User: What is the target, and where does the binder sit?

Advisor: It is a nucleotidyltransferase family protein from Actinomycetes. The site spans helices, strands and loops, mixing charged side chains, many of them arginines, with aromatic ones. All the structures and binding outcomes here are computed, not measured.

User: The target sequence is: MENVLADLIRSSPWLMNVFGAVRDEGLADAWIGAGVLRDLVWGERYGSGFRPENVRDVDVAFFDPADLSRDNDLRATGRLAGRLSGVLWEAKNQAAVHTWYPGRFGGGPVEALTSIRDAVATWPETATAVAARLTGDDTIEVCAPLGLEDLLDGVWRRNARRVSVEQSLARLARHDPGTRWPGVKVVPPGQPGPAA

The starting binder, a nanobody numbered sequentially along its chain, is: EVQLVESGGGLVQPGGSLRLSCAASGFTFSSYYMSWVRQAPGKGLEWVSYISESGSITNYADSVKGRFTISRDNSKNTLYLQMNSLRAEDTASYYCARESDTVPFFYVWGQGTLVTVSS

Structure prediction before any mutation:
């Protein structure tokens, strides 16, 4: 399954340039994640193709416990934009999420994330909870703590770890994945997952 | 420093109107979709509306469609929510927010502004 994702990434010269820019920037433990990978896979397998001109932003997840400030995110985003223009970058230090993600969304205080893998496991959908990077030896590494099955099989499914049913319904309404990619199946977020 | 500051909440009677504002700073406001979300006392977050970067695309939760209007002024880095025909069930703290795929839900939000709809 990781080889399938890696082959799809390499099939896009535009996306390989994006991956190269992140590799070369030197951000701490930086990965490309979420929406652009989902748009690639679902565009190619379940829609009318992946079109780089339709990518609105590229999410970069990095892990820098030495600087938890929100300014670190802004500097990282600015450095990427300086390295490769024409991409709307959004770099986020996953080590800092607990400092600004308030517990008012239920469940009490938000605990500090301990790694990129820990962070990716909290992203809103199972198919969204995927990150990849281009290493210095030109290999593609994949981080998919909830697996690649929903991404590759075209399944939109709530990740309940930090996302409530109400939050998931809001995302479903905005993204409208079954219309954007007719082959994608939506699992309704209204019920708890099996035996928790 | 990234900030979102909501204002314009208050006490209003059913059928009344309010206009909420959200002042953004510390990021390129015009490059992001923006949302309004709300949280009624003792309840979870409810998504209310979003607006695209230019303002050309908007969408609303069914519960507010036809009564609320989202807008933005990118020259002032400000997001707005015009709320008409208010009902008791609209009572909530209202937050402006920026969505993300790489955090559990929202990347940035403000402190909120309270709207109370009561006779």
């Amino acid at each position: 399954m990781e080889n399938v994702l890696a082959d799809l990434i390499r099939s896009s010269p535009w996306l390989m340039n994006v991956f190269g820019a992140v590799r070369d920037e030197g951000l701490a433990d930086a990965w490309i994640g979420a929406g652009v990978l989902r748009d690639l896979v679902w565009g190619e397998r379940y829609g009318s193709g992946f079109r780089p001109e339709n990518v609105r932003d590229v999410d970069v997840a990095f892990f820098d416990p030495a600087d938890l400030s929100r300014d670190n995110d802004l500097r990282a985003t600015g450095r990427l934009a300086g390295r490769l223009s024409g991409v709307l970058w959004e770099a986020k230090n996953q080590a800092a999420v607990h400092t600004w993600y308030p517990g008012r969304f239920g469940g009490g205080p938000v605990e500090a994330l301990t790694s990129i893998r820990d962070a990716v496991a909290t992203w809103p959908e199972t198919a969204t909870a995927v990150a990849a990077r281009l290493t210095g030896d030109d290999t593609i590494e994949v981080c998919a703590p909830l697996g690649l099955e929903d991404l590759l099989d075209g399944v939109w499914r709530r990740n309940a770890r930090r996302v409530s049913v109400e939050q998931s319904l809001a995302r479903l309404a905005r993204h409208d994945p079954g219309t954007r990619w007719p082959g994608v199946k939506v699992v309704p977020p209204g019920q708890p997952g099996p035996a928790a | 420093e990234v900030q979102l500051v909501e204002s314009g909440g208050g006490l209003v009677q059913p059928g009344g109107s309010l206009r909420l504002s959200c002042a953004a700073s510390g990021f390129t406001f015009s490059s992001y979709y923006m949302s309004w979300v709300r949280q009624a006392p003792g309840k979870g977050l409810e998504w209310v509306s979003y607006i695209s970067e230019s303002g050309s695309i908007t969408n609303y939760a069914d519960s507010v469609k036809g009564r609320f209007t989202i807008s933005r002024d990118n020259s002032k880095n400000t997001l707005y929510l015009q709320m008409n025909s208010l009902r008791a069930e609209d009572t909530a703290s209202y937050y402006c927010a920026r969505e993300s795929d790489t955090v559990p839900f929202f990347y940035v939000w403000g402190q909120g502004t309270l709207v109370t709809v009561s006779s």

What is the effect of mutating the binder's Tyr50 to Thr?

Advisor: Predicted binding is about unchanged, so the starting design remains the reference. In CDR2, Tyr50 rests against the target's Arg174, while the shorter threonine makes no lasting contact. That packing seems dispensable in this pose.

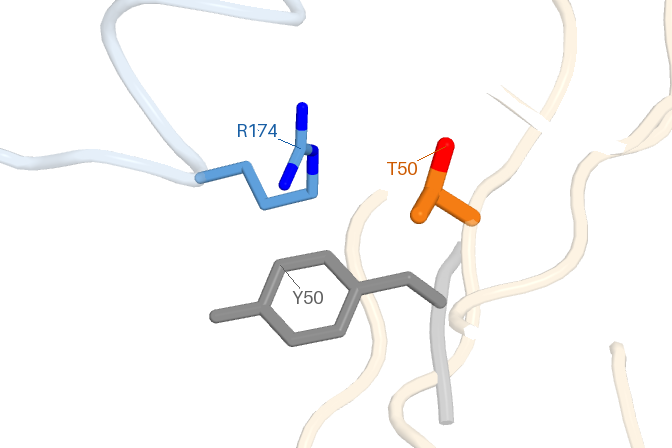
Tyr50 to Thr beside the target's Arg174, with the old side chain gray, the new one orange and target residues blue. Each close-up shows one of several predicted models, with close polar atoms joined by dashes; the text counts only contacts that most of the models share.

User: Is the Thr102 to Tyr variant worse at binding than the reference?

Advisor: Yes, it is predicted to be worse. This CDR3 threonine packs against the target's Asp59 and Trp123 and hydrogen-bonds to Lys92, while its backbone bonds to Gln94 and Trp123. Tyrosine yields no reliable pose, perhaps because the ring is too bulky here.

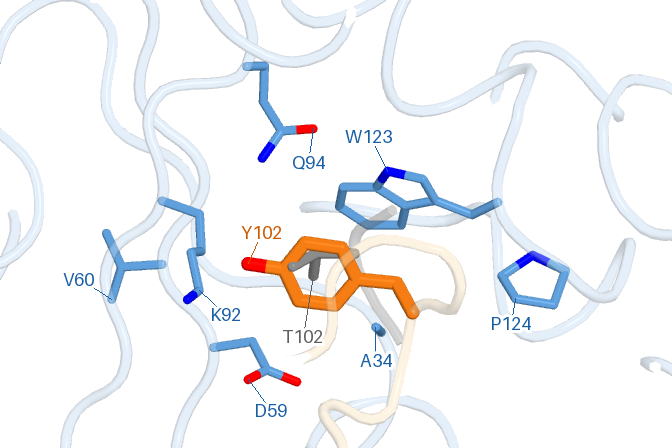
Thr102 to Tyr near the target's Asp59, Lys92, Gln94 and Trp123.

User: After Ser31 to Gly, Tyr50 to Phe, Thr102 to Tyr and Pro104 to Asn, does binding go down?

Advisor: Yes, predicted binding goes down, and the binder cannot be placed with confidence. In the reference, CDR1's Ser31 grazes the target's Leu88, and CDR3's Pro104 lies against its Tyr101 and Arg162. Thr102 to Tyr is unfavorable alone and may be enough to explain this, leaving the other mutations unjudged.

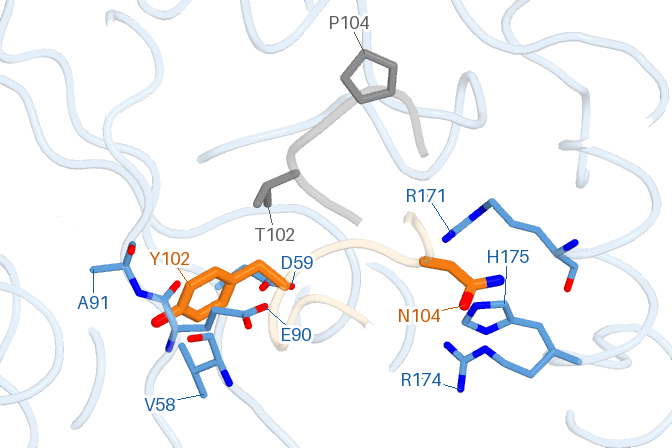
Thr102 to Tyr and Pro104 to Asn, laid onto the earlier pose near the target's Asp59, Glu90 and Arg171.

User: Do Thr102 to Gly and Pro104 to Lys reduce affinity?

Advisor: Yes, they reduce the expected affinity, again without a trustworthy pose. Glycine removes the threonine's hydroxyl and packing surface, while lysine replaces a rigid ring with a positive charge near target arginines. Either could be responsible.

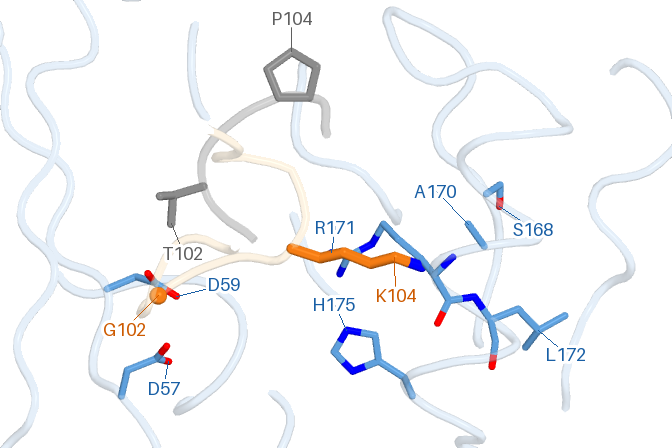
Thr102 to Gly and Pro104 to Lys, laid onto the earlier pose near the target's Asp57, Asp59 and Arg171.

User: How does the variant with Arg98 to Lys and Ser100 to Tyr stack up?

Advisor: It falls behind the reference in predicted binding. In CDR3, Arg98 forms a salt bridge with the target's Glu90, and Ser100 hydrogen-bonds to Lys92 and, through its backbone, Arg171. Lysine has less reach and tyrosine needs more room, but with no dependable pose the cause stays open.

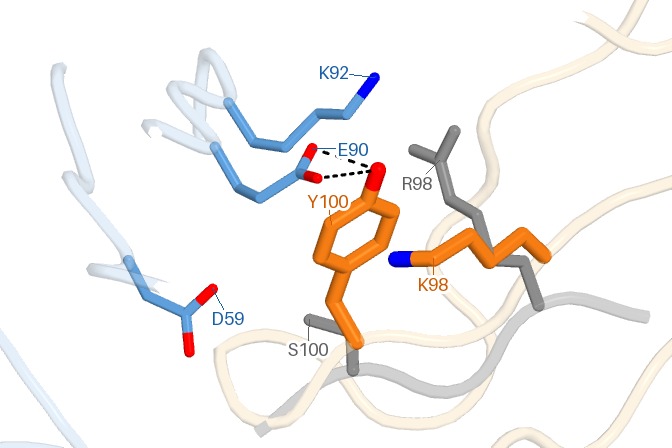
Arg98 to Lys and Ser100 to Tyr near the target's Asp59, Glu90 and Lys92.

User: Consider Tyr32 to Arg. Does it raise, lower or preserve binding?

Advisor: It raises predicted binding, and this variant becomes the reference. The CDR1 tyrosine has no steady partner, whereas arginine forms salt bridges with the target's Asp57 and Glu90 and packs against Leu88. A long, positive side chain appears to suit this acidic patch. The binder's Tyr107 also gains a backbone hydrogen bond to the target's Arg70.

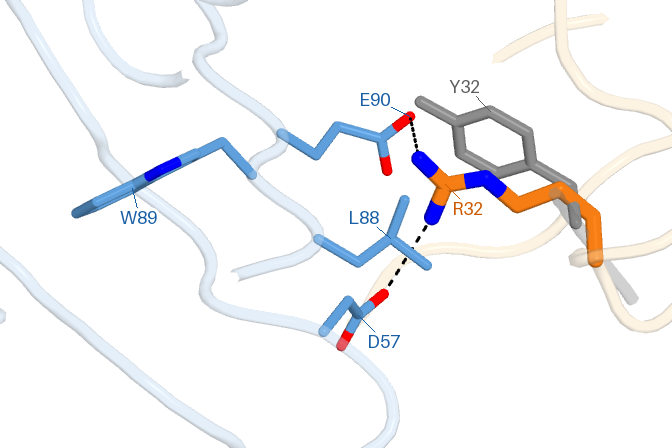
Tyr32 to Arg near the target's Asp57, Leu88 and Glu90.

User: What is the effect of Tyr33 to Arg with Glu99 to Asp?

Advisor: Positive for predicted binding, so both carry forward into the new reference. In CDR3, Asp99 keeps glutamate's salt bridge to the target's Arg174, adds another to Arg171 and hydrogen-bonds to His175. In CDR1, Arg33 loses tyrosine's packing on Arg174 and stays against Arg56, now like charge beside like. Aspartate looks the likelier contributor, though neither is tested alone.

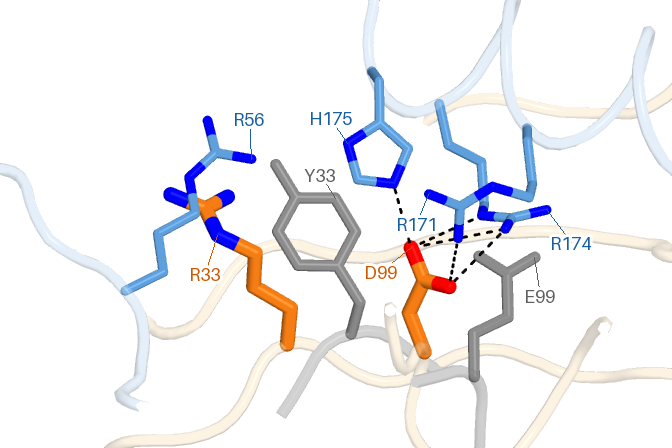
Tyr33 to Arg and Glu99 to Asp near the target's Arg56, Arg171, Arg174 and His175.

User: Is the variant with Arg32 to Lys, Arg33 to Leu, Asp99 to Glu and Ser100 to Pro worse than the reference?

Advisor: Yes, it is predicted to be far worse. The pose shifts, and Lys32 pairs with the target's Glu90 instead of Asp57. Leu33 still packs on Arg56, while Glu99 keeps the salt bridges but loses His175. Pro100 gives up serine's hydrogen bonds, and the binder's Thr102 and Val103 lose the target's Lys92. Proline may distort CDR3, but it is not isolated.

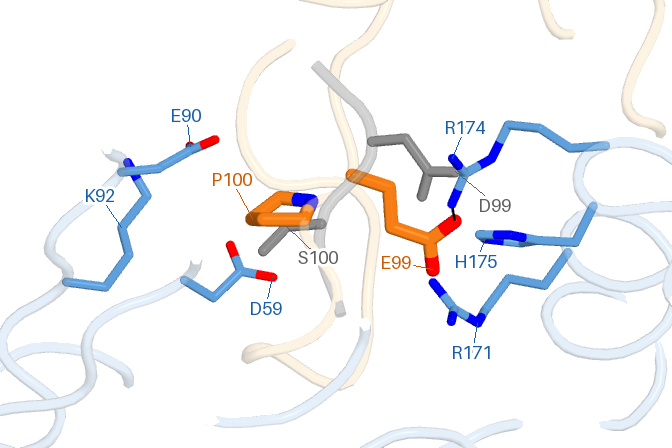
Asp99 to Glu and Ser100 to Pro near the target's Lys92, Arg171, Arg174 and His175.

User: After Pro104 to Gly, is binding going down?

Advisor: Yes, sharply in the prediction. Proline's packing against the target's Tyr101 and Arg162 gives way to glancing contacts with Tyr101, Pro124 and Val163, and the binder's Arg33 leaves the target's Arg56. In this reference, the ring probably both fills space and steadies the loop.

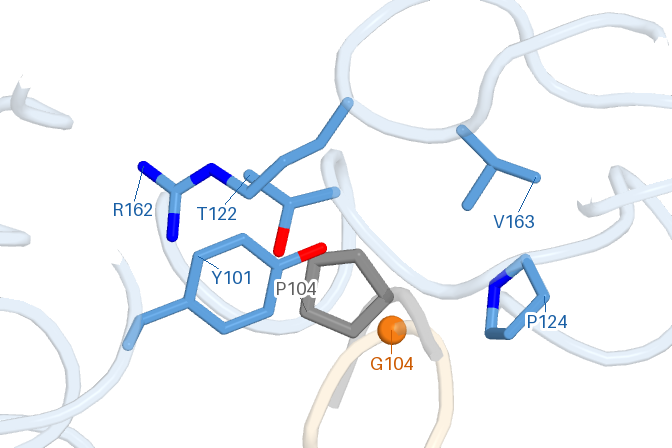
Pro104 to Gly near the target's Tyr101, Pro124, Arg162 and Val163.

User: Do Arg33 to Trp, Glu53 to Leu, Val103 to Gly and Pro104 to Gly together reduce affinity?

Advisor: No, they greatly raise the computed affinity, making this the reference. Trp33 packs on the target's Arg56 without charge repulsion, and CDR2's Leu53 meets Leu88 where glutamate had no stable contact. The glycines only brush the target, giving up proline's packing and valine's against Lys92, Val97 and Trp100.

The pose shifts, bringing the binder's Tyr50 onto the target's Arg56 and framework Gln39 onto the target's Phe105. A more flexible CDR3 may permit this rearrangement, but no single mutation can take the credit. Gly104, costly alone, is accommodated in this combination.

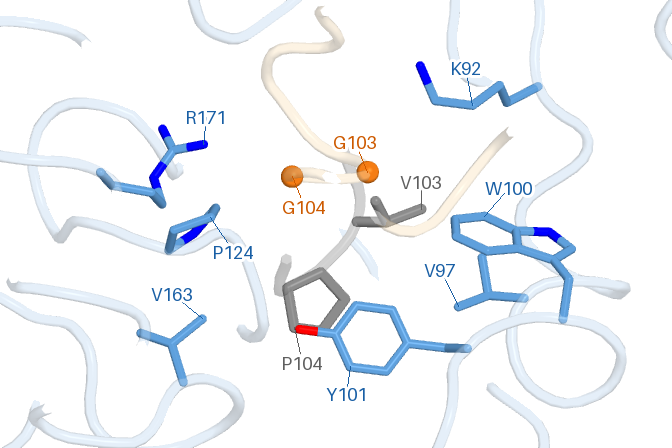
Val103 to Gly and Pro104 to Gly near the target's Lys92, Trp100, Tyr101 and Arg171.

User: How does the variant with Arg32 to Lys and Tyr107 to Lys compare?

Advisor: It is far behind in predicted binding and has no convincing pose. In the reference, Arg32 hydrogen-bonds to the backbone of the target's Trp89. CDR3's Tyr107 packs against the target's Arg70, Glu90, Lys92 and Trp100 and hydrogen-bonds to Asp73. Lysine there would put positive charge beside Arg70 and Lys92, though either mutation may contribute.

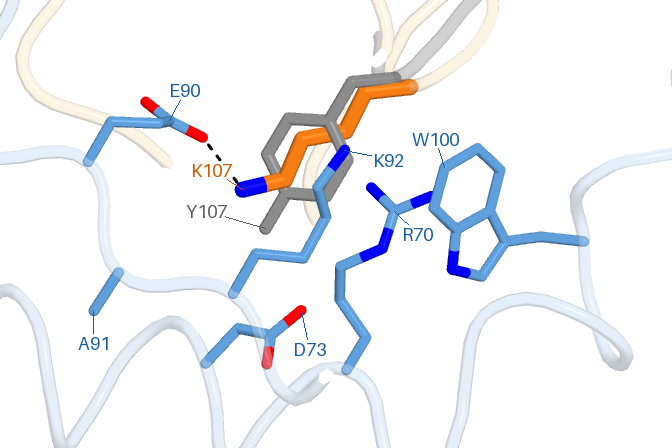
Tyr107 to Lys near the target's Arg70, Asp73, Lys92 and Trp100.

User: Consider Asp99 to Glu with Thr102 to Ser. Is binding raised, lowered or preserved?

Advisor: Predicted binding is greatly lowered. The pose moves, and Glu99 bridges the target's Arg171 and Arg174, whereas Asp99 bridges Arg56 and Arg174. Ser102 holds the target's Asp59 but loses Lys92 and Trp123. Both changes keep the chemistry, suggesting that exact shape matters for at least one.

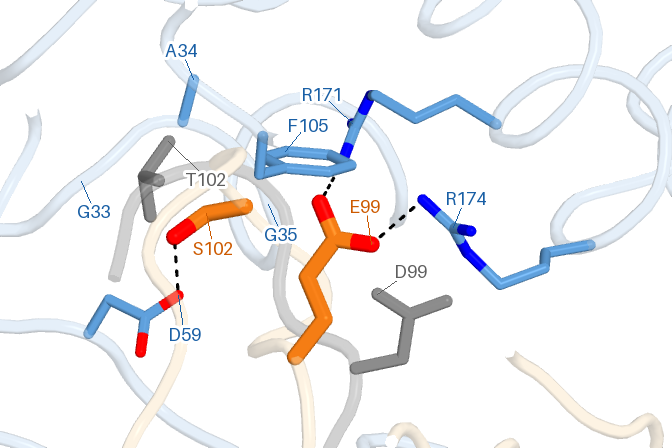
Asp99 to Glu and Thr102 to Ser near the target's Asp59, Arg171 and Arg174, with the old binder laid onto the new pose.

User: What is the effect of Thr102 to His?

Advisor: Strongly negative for predicted binding. Histidine keeps the target's Asp59 and Trp123 and adds Ala34, but loses the hydrogen bond to Lys92. Nearby, the binder's Ser100 and Asp101 lose hydrogen bonds to the target's Glu90 and Gly35, and Asp101 approaches its like-charged Asp39 and Asp57. The ring seems to unsettle its neighbors.

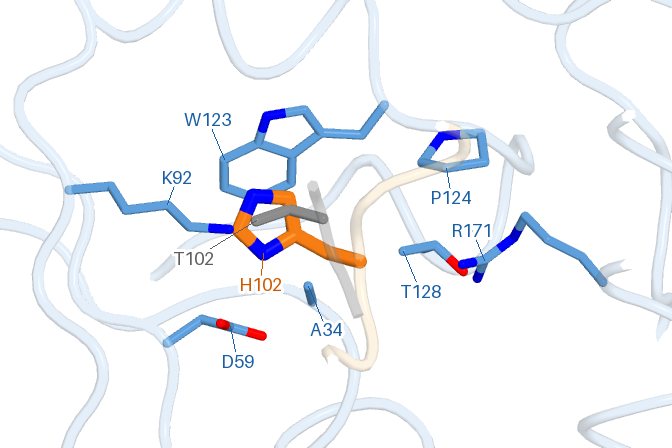
Thr102 to His near the target's Ala34, Asp59, Lys92 and Trp123.

User: Is the Tyr50 to Asn variant worse than the reference?

Advisor: Yes, much worse by prediction. Tyrosine now packs against and hydrogen-bonds to the target's Arg56, while asparagine only skims Arg56 and Arg174, and the pose shifts. Threonine is tolerated in the starting design, so tyrosine's value probably depends on its newer role beside Arg56.

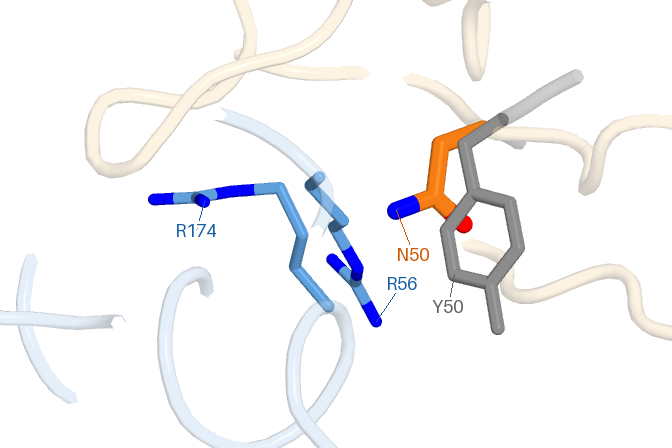
Tyr50 to Asn near the target's Arg56 and Arg174.

User: After Tyr107 to Phe, does binding go down?

Advisor: Yes, predicted binding drops steeply. Without the hydroxyl, the hydrogen bond to the target's Asp73 disappears. The pose shifts, and of tyrosine's partners only Lys92 remains. The hydroxyl likely anchors the ring in place.

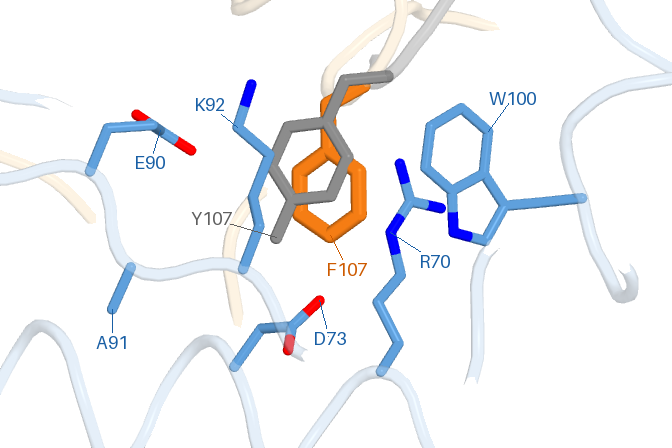
Tyr107 to Phe near the target's Arg70, Asp73, Lys92 and Trp100.

User: Does Arg32 to Trp reduce affinity?

Advisor: Yes, the expected affinity falls greatly, and no credible pose emerges. Arginine's hydrogen bond to the backbone of the target's Trp89 may be hard to make with a rigid, bulky ring. The starting tyrosine also ranks below arginine here.

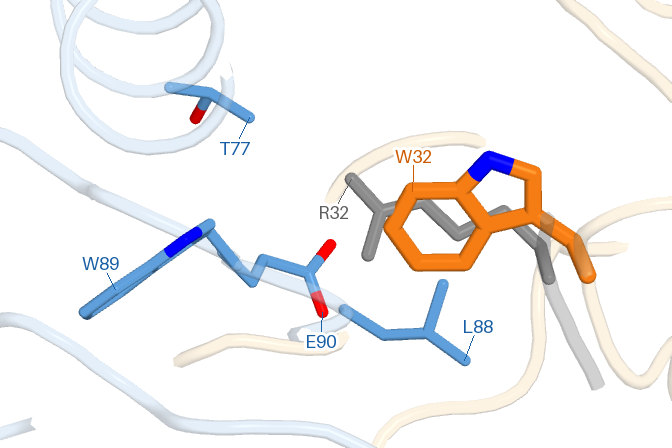
Arg32 to Trp near the target's Thr77, Leu88, Trp89 and Glu90.

User: Which design is best overall?

Advisor: The one carrying Arg32, Trp33, Leu53, Asp99, Gly103 and Gly104. It is predicted to bind far better than the start, with a confidently modelled interface.

Its sequence is: EVQLVESGGGLVQPGGSLRLSCAASGFTFSSRWMSWVRQAPGKGLEWVSYISLSGSITNYADSVKGRFTISRDNSKNTLYLQMNSLRAEDTASYYCARDSDTGGFFYVWGQGTLVTVSS

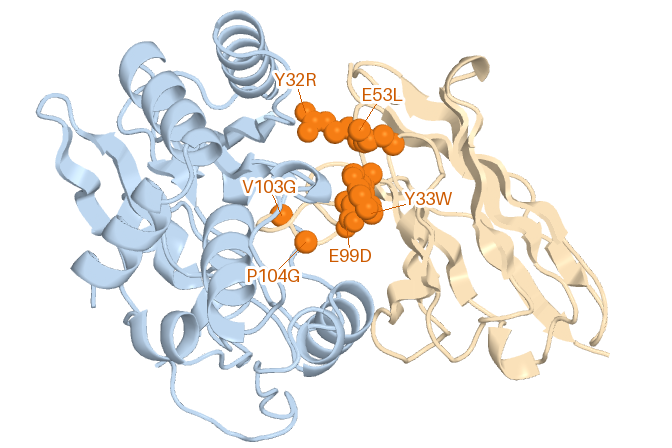
The whole final complex, with the target pale blue, the binder pale orange and the side chains that differ from the start as orange spheres.

User: What does this target want from a binder?

Advisor: The predictions favor a closely fitted polar CDR3. That means Arg98 against the target's Glu90, Asp99 against its Arg56 and Arg174, and a small Ser100 bonding to Glu90 and Lys92. Asp101, never varied, bridges the target's Arg38 and Arg171. Threonine suits binder position 102, beside the target's Asp59, Lys92 and Trp123, and position 107 needs tyrosine's hydroxyl for the target's Asp73.

Outside CDR3, they favor arginine at 32, aromatic Trp33 and Tyr50 against the target's Arg56, and Leu53 against its Leu88. The binder's Phe106 and framework Leu45, Trp47 and Trp109 add packing.

They argue against replacing Thr102 or Tyr107, putting aromatics at 32, or shortening Tyr50 once it meets the target's Arg56. Glycines at 103 and 104 are supported only as a pair, together with Trp33 and Leu53.